# Changing a nanobody against a MoaD/ThiS family protein

The target is a MoaD/ThiS family protein from a Thermoprotei archaeon.

Target sequence: MKVNVYFYGVLKKFAGYSHIEVEVEENTSIKKLVRAVIKKINKADFAERFYDRNRDFVKPDIVVLINDKDINLLEGEKTIIKEGNKIVFIPSIHGG

Starting nanobody, numbered sequentially along its chain: EVQLVESGGGLVQAGGSLRLSCVASGIPVREYLLAWYRQPPGNERDWVATIDGDMLVYADSVKGRFTVSRDNAKNTLYLQMNSLEPEDTATYYCWDHRNRIWGQGTLVTVSS

Co-folded model of the target and the binder:
């Protein structure tokens, strides 16, 4: 299935794209999508800003939205994404 | 102690305008990632807009109709809502991402 991923702020700069389309298996969690995004972008400075190895997820200062819903109001990292979902990553300019 | 207090909600006719305020204490609004969310009756809380420095990001459903701004001297975040529709009826919340703090909300009712 395909999902649309959007980057804002410094993440857009490091990714080199404002958005990408990512193909993942059906019933994929947002956590697994994050790993797929890192692999697809394949840039060390992007991964360093985006990913927290200790959490195996995004840096804590990054807002994660699925169809305009914050994952913290859903099932967090375990939230299941669906075909055509809009995924948004917004980094804080005051965090990390 | 961080607090966010929303105000300015009320009853408005479709096509009308309303400006919401979120007064912050314990944080300077200019230095924090702040957001507006809304919760329609009987539904989940949806993201509306985010402001962080000069970065403004809006949900597609409100682009062109809603504008976020801030007044650093009053330590206040604003949401200007124009061309209101009945679907905009919700309790509107201010959110501080760093501290994970919600305001108590202000109700907006848009009548047809």
């Amino acid at each position: 299935m395909k999902v649309n991923v959007y980057f804002y702020g410094v993440l857009k700069k490091f990714a080199g794209y404002s958005h990408i389309e990512v193909e993942v298996e059906e019933n994929t969690s947002i956590k697994k999508l994050v790993r797929a995004v890192i692999k697809k972008i394949n840039k060390a400075d992007f991964a360093e800003r985006f990913y927290d190895r200790n959490r195996d997820f995004v840096k804590p200062d990054i807002v994660v939205l699925i169809n305009d819903k914050d994952i913290n109001l859903l099932e967090g990292e375990k939230t299941i994404i669906k075909e055509g979902n809009k995924i948004v990553f917004i980094p804080s300019i005051h965090g990390g | 102690e961080v607090q966010l207090v929303e105000s300015g909600g009320g009853l408005v006719q479709a096509g009308g305008s309303l400006r919401l305020s979120c007064v912050a204490s314990g944080i300077p609004v200019r230095e924090y990632l702040l957001a507006w969310y809304r919760q329609p009756p009987g539904n989940e809380r949806d993201w509306v807009a985010t402001i962080d420095g000069d970065m403004l990001v809006y949900a597609d459903s409100v682009k062109g109709r809603f504008t976020v701004s801030r007044d650093n001297a009053k330590n206040t975040l604003y949401l200007q809502m124009n061309s209101l529709e009945p679907e905009d009826t919700a309790t509107y919340y201010c959110w501080d991402h760093r501290n994970r703090i919600w305001g108590q909300g202000t109700l907006v009712t848009v009548s047809s």

All structures and binding outcomes here are computer predictions, not measurements.

## Mutant 1

What does E31R+L33V+G53E do to the starting design?

Result: It ranks worse, and the model cannot place it reliably. Originally, the binder's E31 hydrogen-bonds through the backbone to target H94, L33 rests against target V63 and S92, and G53 grazes target I93. Shortening the leucine may weaken a nonpolar contact, but the changes cannot be judged separately.

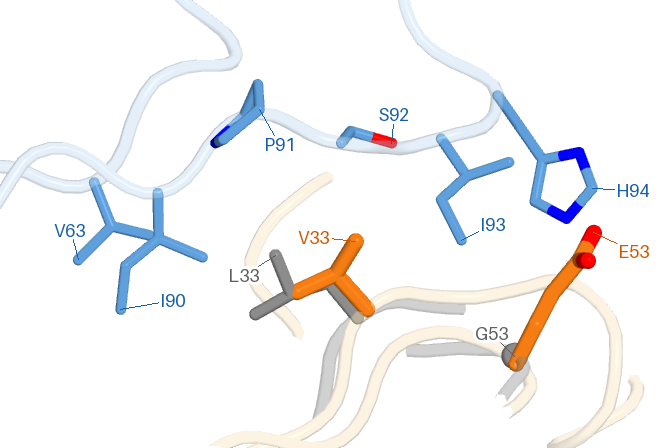
L33V and G53E near target V63, S92 and I93, with old side chains gray, new ones orange and target residues blue. Only one of the repeated predictions is pictured each time, with dashes for its possible hydrogen bonds; the description keeps to bonds found in a majority of the models.

## Mutant 2

What if G53R is made alone?

Result: The change is predicted to be harmful. The binder's G53, in CDR2, sits at the edge of target I93, and the arginine version has no dependable bound structure. In this sequence, the loop may need glycine's flexibility or small size.

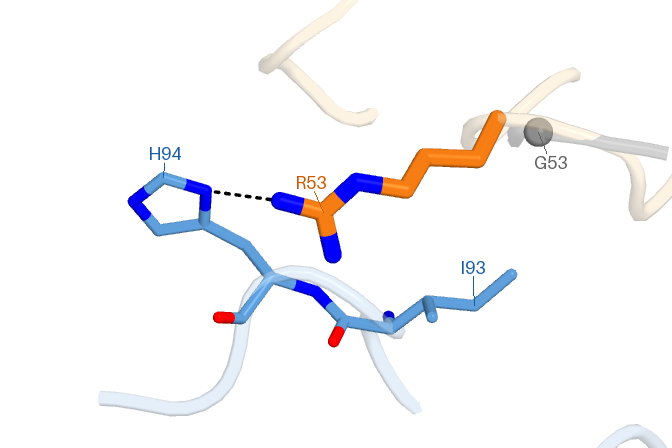
G53R beside target I93 and H94.

## Mutant 3

How does T50Y fare?

Result: It is expected to reduce affinity. The binder's T50 lies against I90 on a target strand. A tyrosine ring may be too large for that space, though the mutant's placement is too uncertain to show a clash.

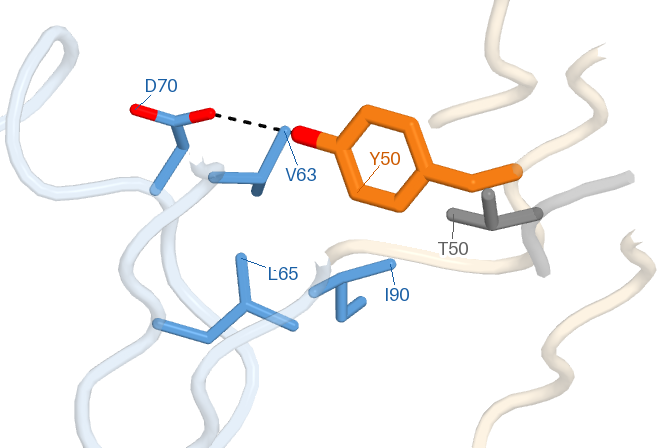
T50Y with target V63, L65, D70 and I90.

## Mutant 4

What comes of E31I+Y32S+L33N in CDR1?

Result: This mutant ranks worse, with no reliable binding geometry. The binder's Y32 has no stable target contact, whereas E31 bonds to target H94 and L33 meets target V63 and S92. Polar asparagine may be a poor partner for the valine, but any of the changes could be responsible.

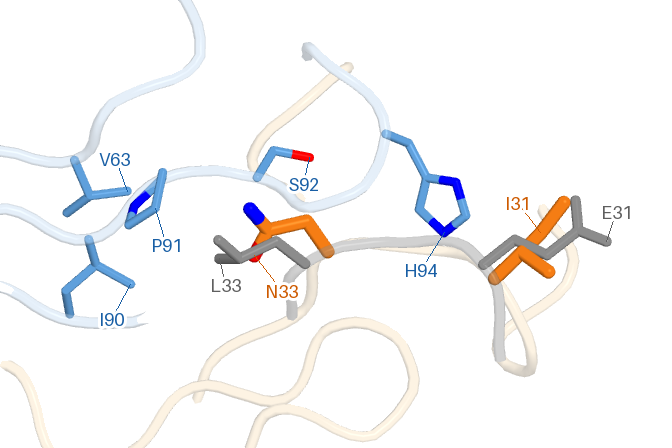
L33N and E31I near target V63, S92 and H94.

## Mutant 5

How does E31D, which keeps the negative charge, compare?

Result: It is predicted to be harmful, and its position on the target is unresolved. The binder's E31 bonds to target H94 through the backbone, which a shorter side chain need not disturb, so the contacts do not explain the loss.

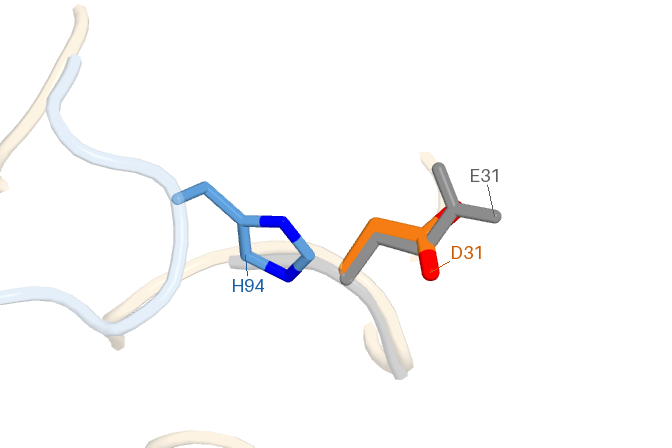
E31D beside target H94.

## Mutant 6

What happens with R30K+Y32W?

Result: The pair is expected to reduce affinity. The binder's R30 only brushes target H94, and Y32 has no lasting partner on the target. An effect on the shape of CDR1 is possible, but the model offers no trustworthy complex to check.

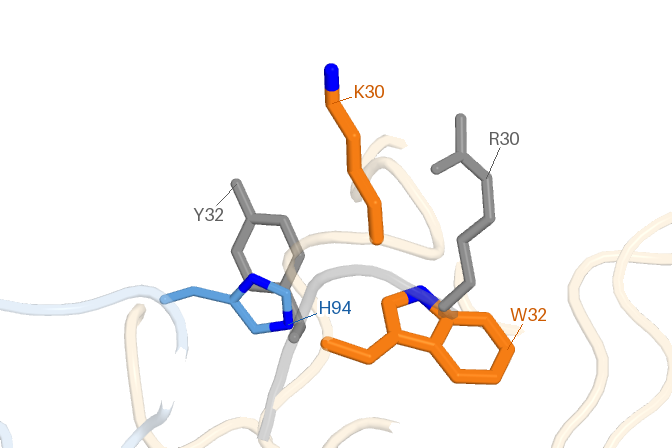
R30K and Y32W near target H94, with the mutant laid onto the earlier design's pose.

## Mutant 7

What is the effect of T50S+R100V?

Result: The mutant ranks worse and is not docked convincingly, so the starting sequence remains the working design. Serine lacks a methyl group that may help the binder's T50 meet target I90. Valine's side chain cannot replace the hydrogen bond from the binder's R100 to the backbone of target P60. Either could matter.

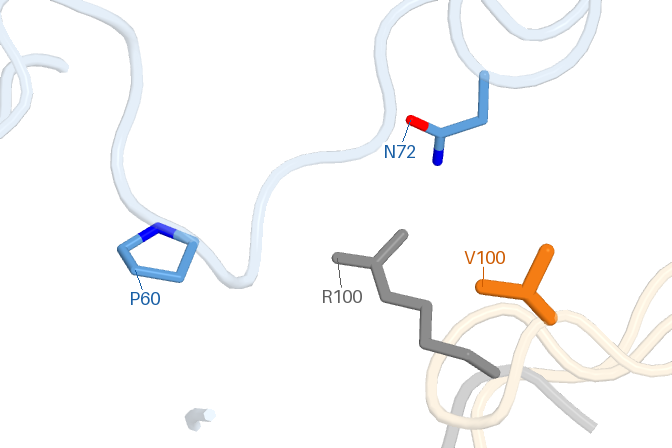
R100V near target P60 and N72.

## Mutant 8

What does R30N do on its own?

Result: It is expected to enhance affinity and joins the working design. Like the arginine before it, the binder's N30 makes only glancing contact with target H94. The side chain becomes shorter and neutral, but no new contact at this position accounts for the gain.

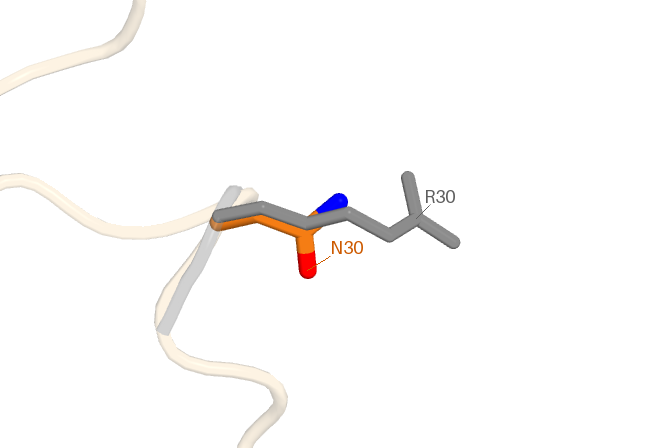
R30N, with no target residue close enough to be drawn.

## Mutant 9

How does R100Y in CDR3 compare with the working design?

Result: It ranks worse. The binder's R100 hydrogen-bonds to the backbone of target P60, while tyrosine merely skims target P60 and N72. Arginine's long, flexible hydrogen-bond donor probably suits that backbone carbonyl, a reading that also fits the mutant containing R100V.

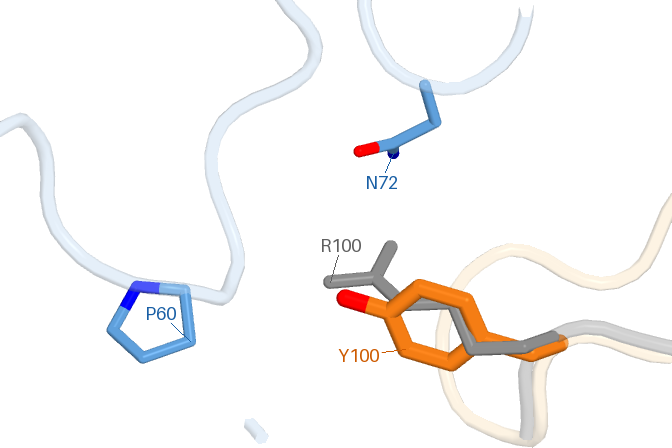
R100Y near target P60 and N72.

## Mutant 10

What follows from D52I in CDR2?

Result: It is predicted to be very harmful, leaving no credible bound arrangement. The binder's D52 hydrogen-bonds to target S92 and the backbone of target I93, and also leans against I93. Isoleucine's side chain cannot form hydrogen bonds, which this stretch of the target's tail appears to need.

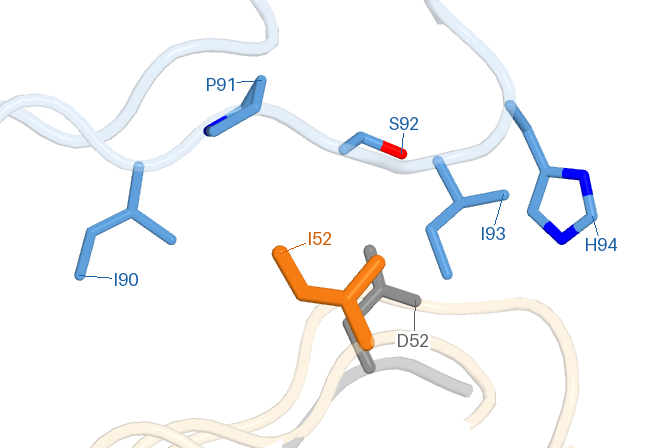
D52I beside target S92, I93 and H94.

## Mutant 11

What about A59V?

Result: This mutant ranks far worse, and the model cannot settle on a placement. The binder's A59 lightly touches target D68, whose backbone bonds to the backbone of the binder's W47. A larger, branched side chain may crowd that close approach.

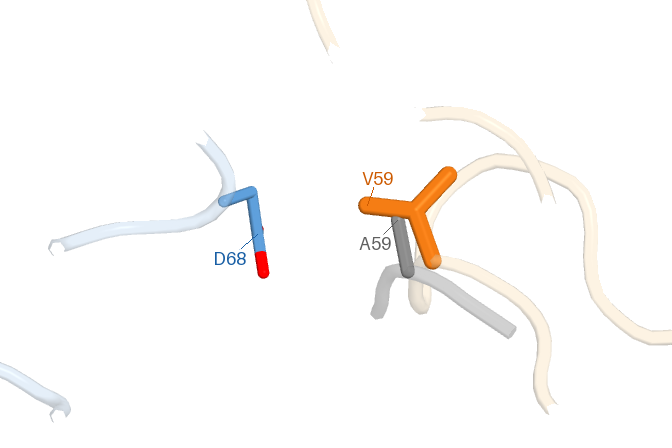
A59V beside target D68.

## Mutant 12

What happens when D52G removes a side chain?

Result: Affinity is expected to fall sharply, and the complex is again uncertain. Glycine offers no side chain to take over the binder's bonds to target S92 and I93. Since both glycine and isoleucine fare badly, the missing polar group is a likelier cause than bulk alone.

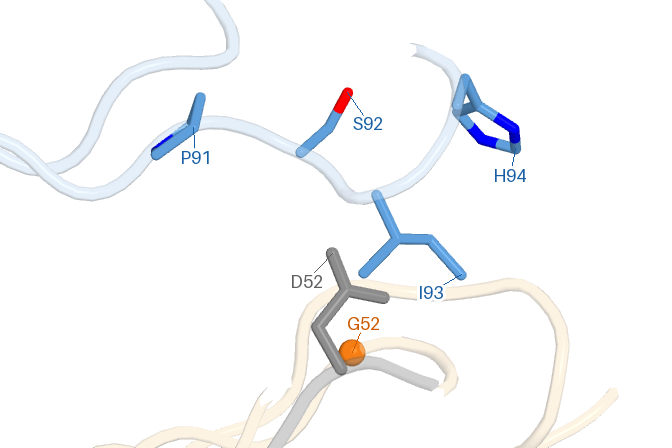
D52G beside target S92, I93 and H94.

## Mutant 13

How does Y32H+V57I fare?

Result: The pair is predicted to be helpful, and both changes are kept. The binder's residue 32 grazes target H94 before and after. Its I57 meets target Y8 and I90, as valine did, and the extra carbon may fill that nonpolar patch better. Elsewhere, binder E44 gains contact with target K69, while binder T50 loses contact with target I90. Neither change can be credited alone.

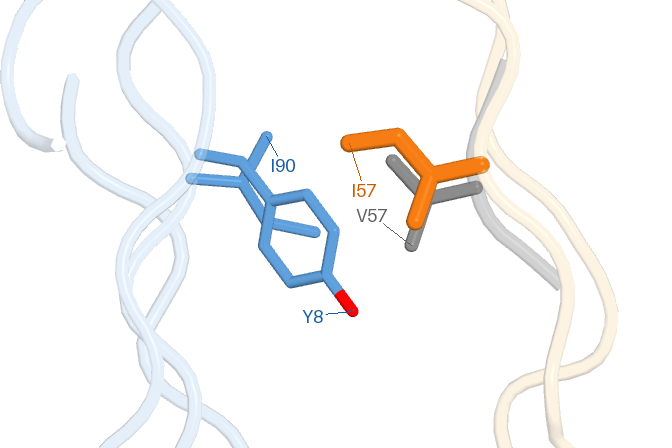
V57I with target Y8 and I90.

## Mutant 14

What does N30T+A59D do?

Result: It ranks far worse, with no dependable fit to the target. The binder's N30 has only slight contact with target H94, as does A59 with target D68. Aspartate would bring bulk and a like charge toward D68. Crowding would fit A59V too, although N30T may contribute.

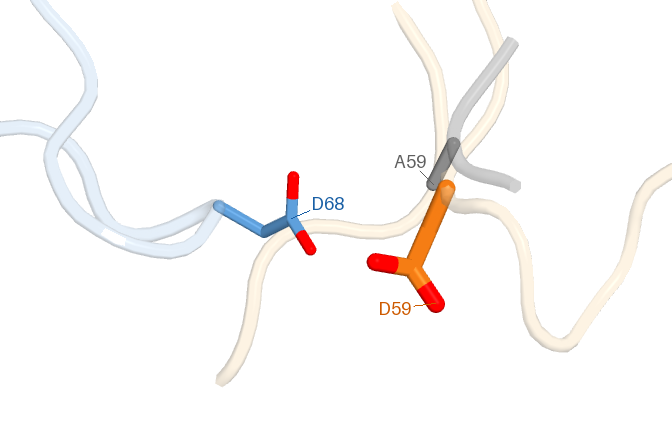
A59D beside target D68.

## Mutant 15

What is the effect of W95E in CDR3?

Result: It is expected to enhance affinity and is carried forward. The binder's W95 just reaches target D70, and glutamate puts a like charge close to that aspartate, which would normally be unfavorable. Meanwhile, binder T50 regains contact with target I90. Removing the large ring may let the surfaces settle together, but the local contact does not explain the gain.

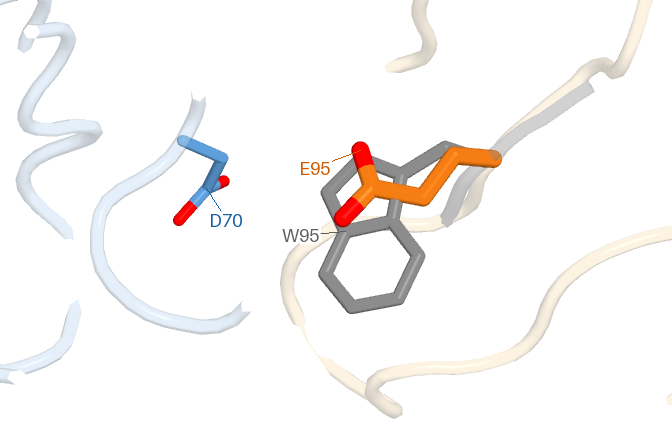
W95E beside target D70.

## Mutant 16

What comes of P28I+D52Q+G53R?

Result: The combination ranks better and becomes the working design. The binder's residue 28 has no stable target contact in either form. Q52 gives up aspartate's hydrogen bonds to target S92 and H94, but keeps the one to the I93 backbone and lies against S92 and I93. Binder R53 now rests on target I93, while binder L33 loses target V63.

Glutamine may work because it preserves that backbone bond. G53R ranked worse alone in the starting design, so its effect may depend on the surrounding sequence, or the other changes may outweigh it.

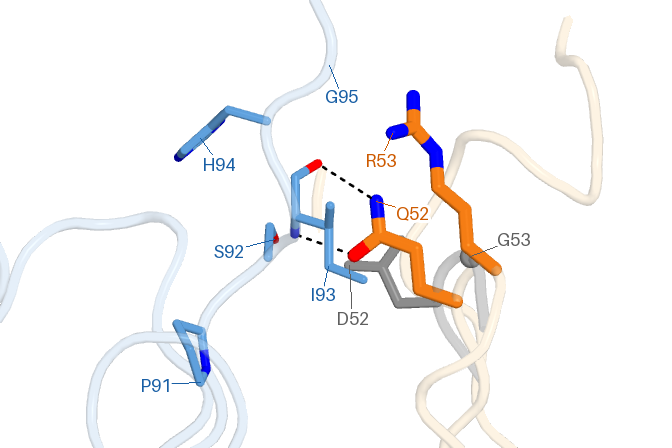
D52Q and G53R beside target S92, I93 and H94.

## Mutant 17

How does Q52F compare?

Result: It is predicted to be very harmful and is dropped. Phenylalanine still contacts target S92 and I93, but the hydrogen bond to the I93 backbone disappears. Binder R53 loses I93, and binder H97 loses its bond to the target P60 backbone and its contact with target D61. A new contact between binder M55 and target Y8 evidently does not compensate. As with isoleucine and glycine, the lack of a polar group is the likely problem.

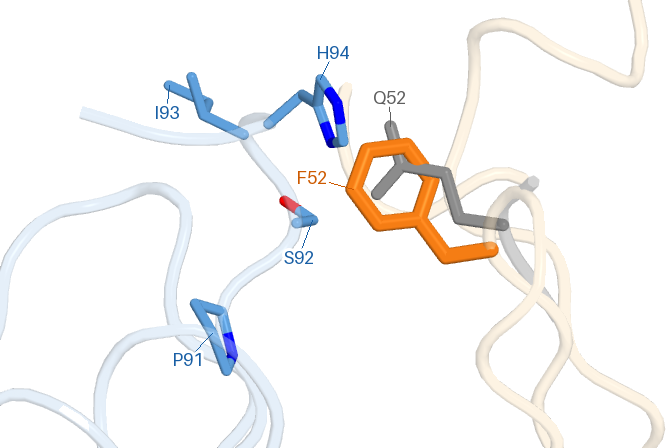
Q52F beside target S92, I93 and H94.

## What the predictions favor

The best design overall is mutant 16, carrying P28I+R30N+Y32H+D52Q+G53R+V57I+W95E. It ranks far better than the start, and its interface is modelled with confidence.

Final sequence: EVQLVESGGGLVQAGGSLRLSCVASGIIVNEHLLAWYRQPPGNERDWVATIQRDMLIYADSVKGRFTVSRDNAKNTLYLQMNSLEPEDTATYYCEDHRNRIWGQGTLVTVSS

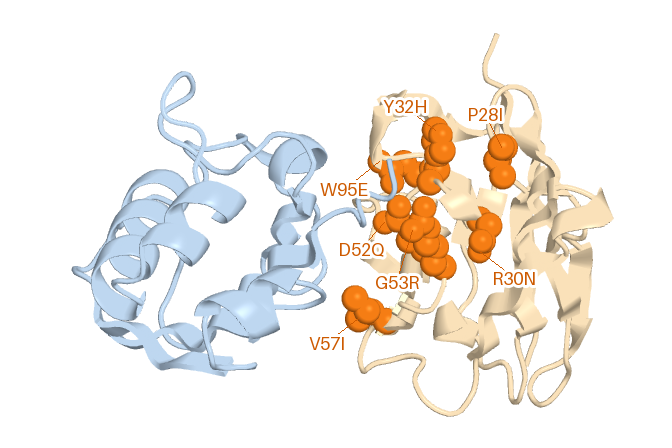
The final complex, with the target pale blue, the binder pale orange and side chains that differ from the start as orange spheres.

The predictions favor hydrogen bonds to the target's loop backbone. The clearest case is binder position 52, where aspartate or glutamine reaches the backbone of target I93. Likewise, arginine at binder position 100 bonds to the backbone of target P60, joined by binder H97.

The target's nonpolar surface appears to suit moderately sized side chains. Binder T50, M55 and I57 gather around target I90, with I57 also meeting Y8, and binder M55 and R53 cover target I93.

The nanobody framework carries much of the rest, although these residues were never varied. Aromatic W47 covers target L65 and I90 and bonds backbone to backbone with D68. Binder Y37 hydrogen-bonds to target D70, and binder R45 and W102 lie against target L73. Acidic D46 and D60 on the binder form salt bridges with target K69 and K86, respectively.

On the binder, the predictions also favor a small alanine at 59, asparagine over arginine at 30 and glutamate over tryptophan at 95, the last two for unclear reasons. They argue against tyrosine at 50 or 100, against shortening E31 to aspartate and, most strongly, against enlarging residue 59 or removing the polar side chain at 52.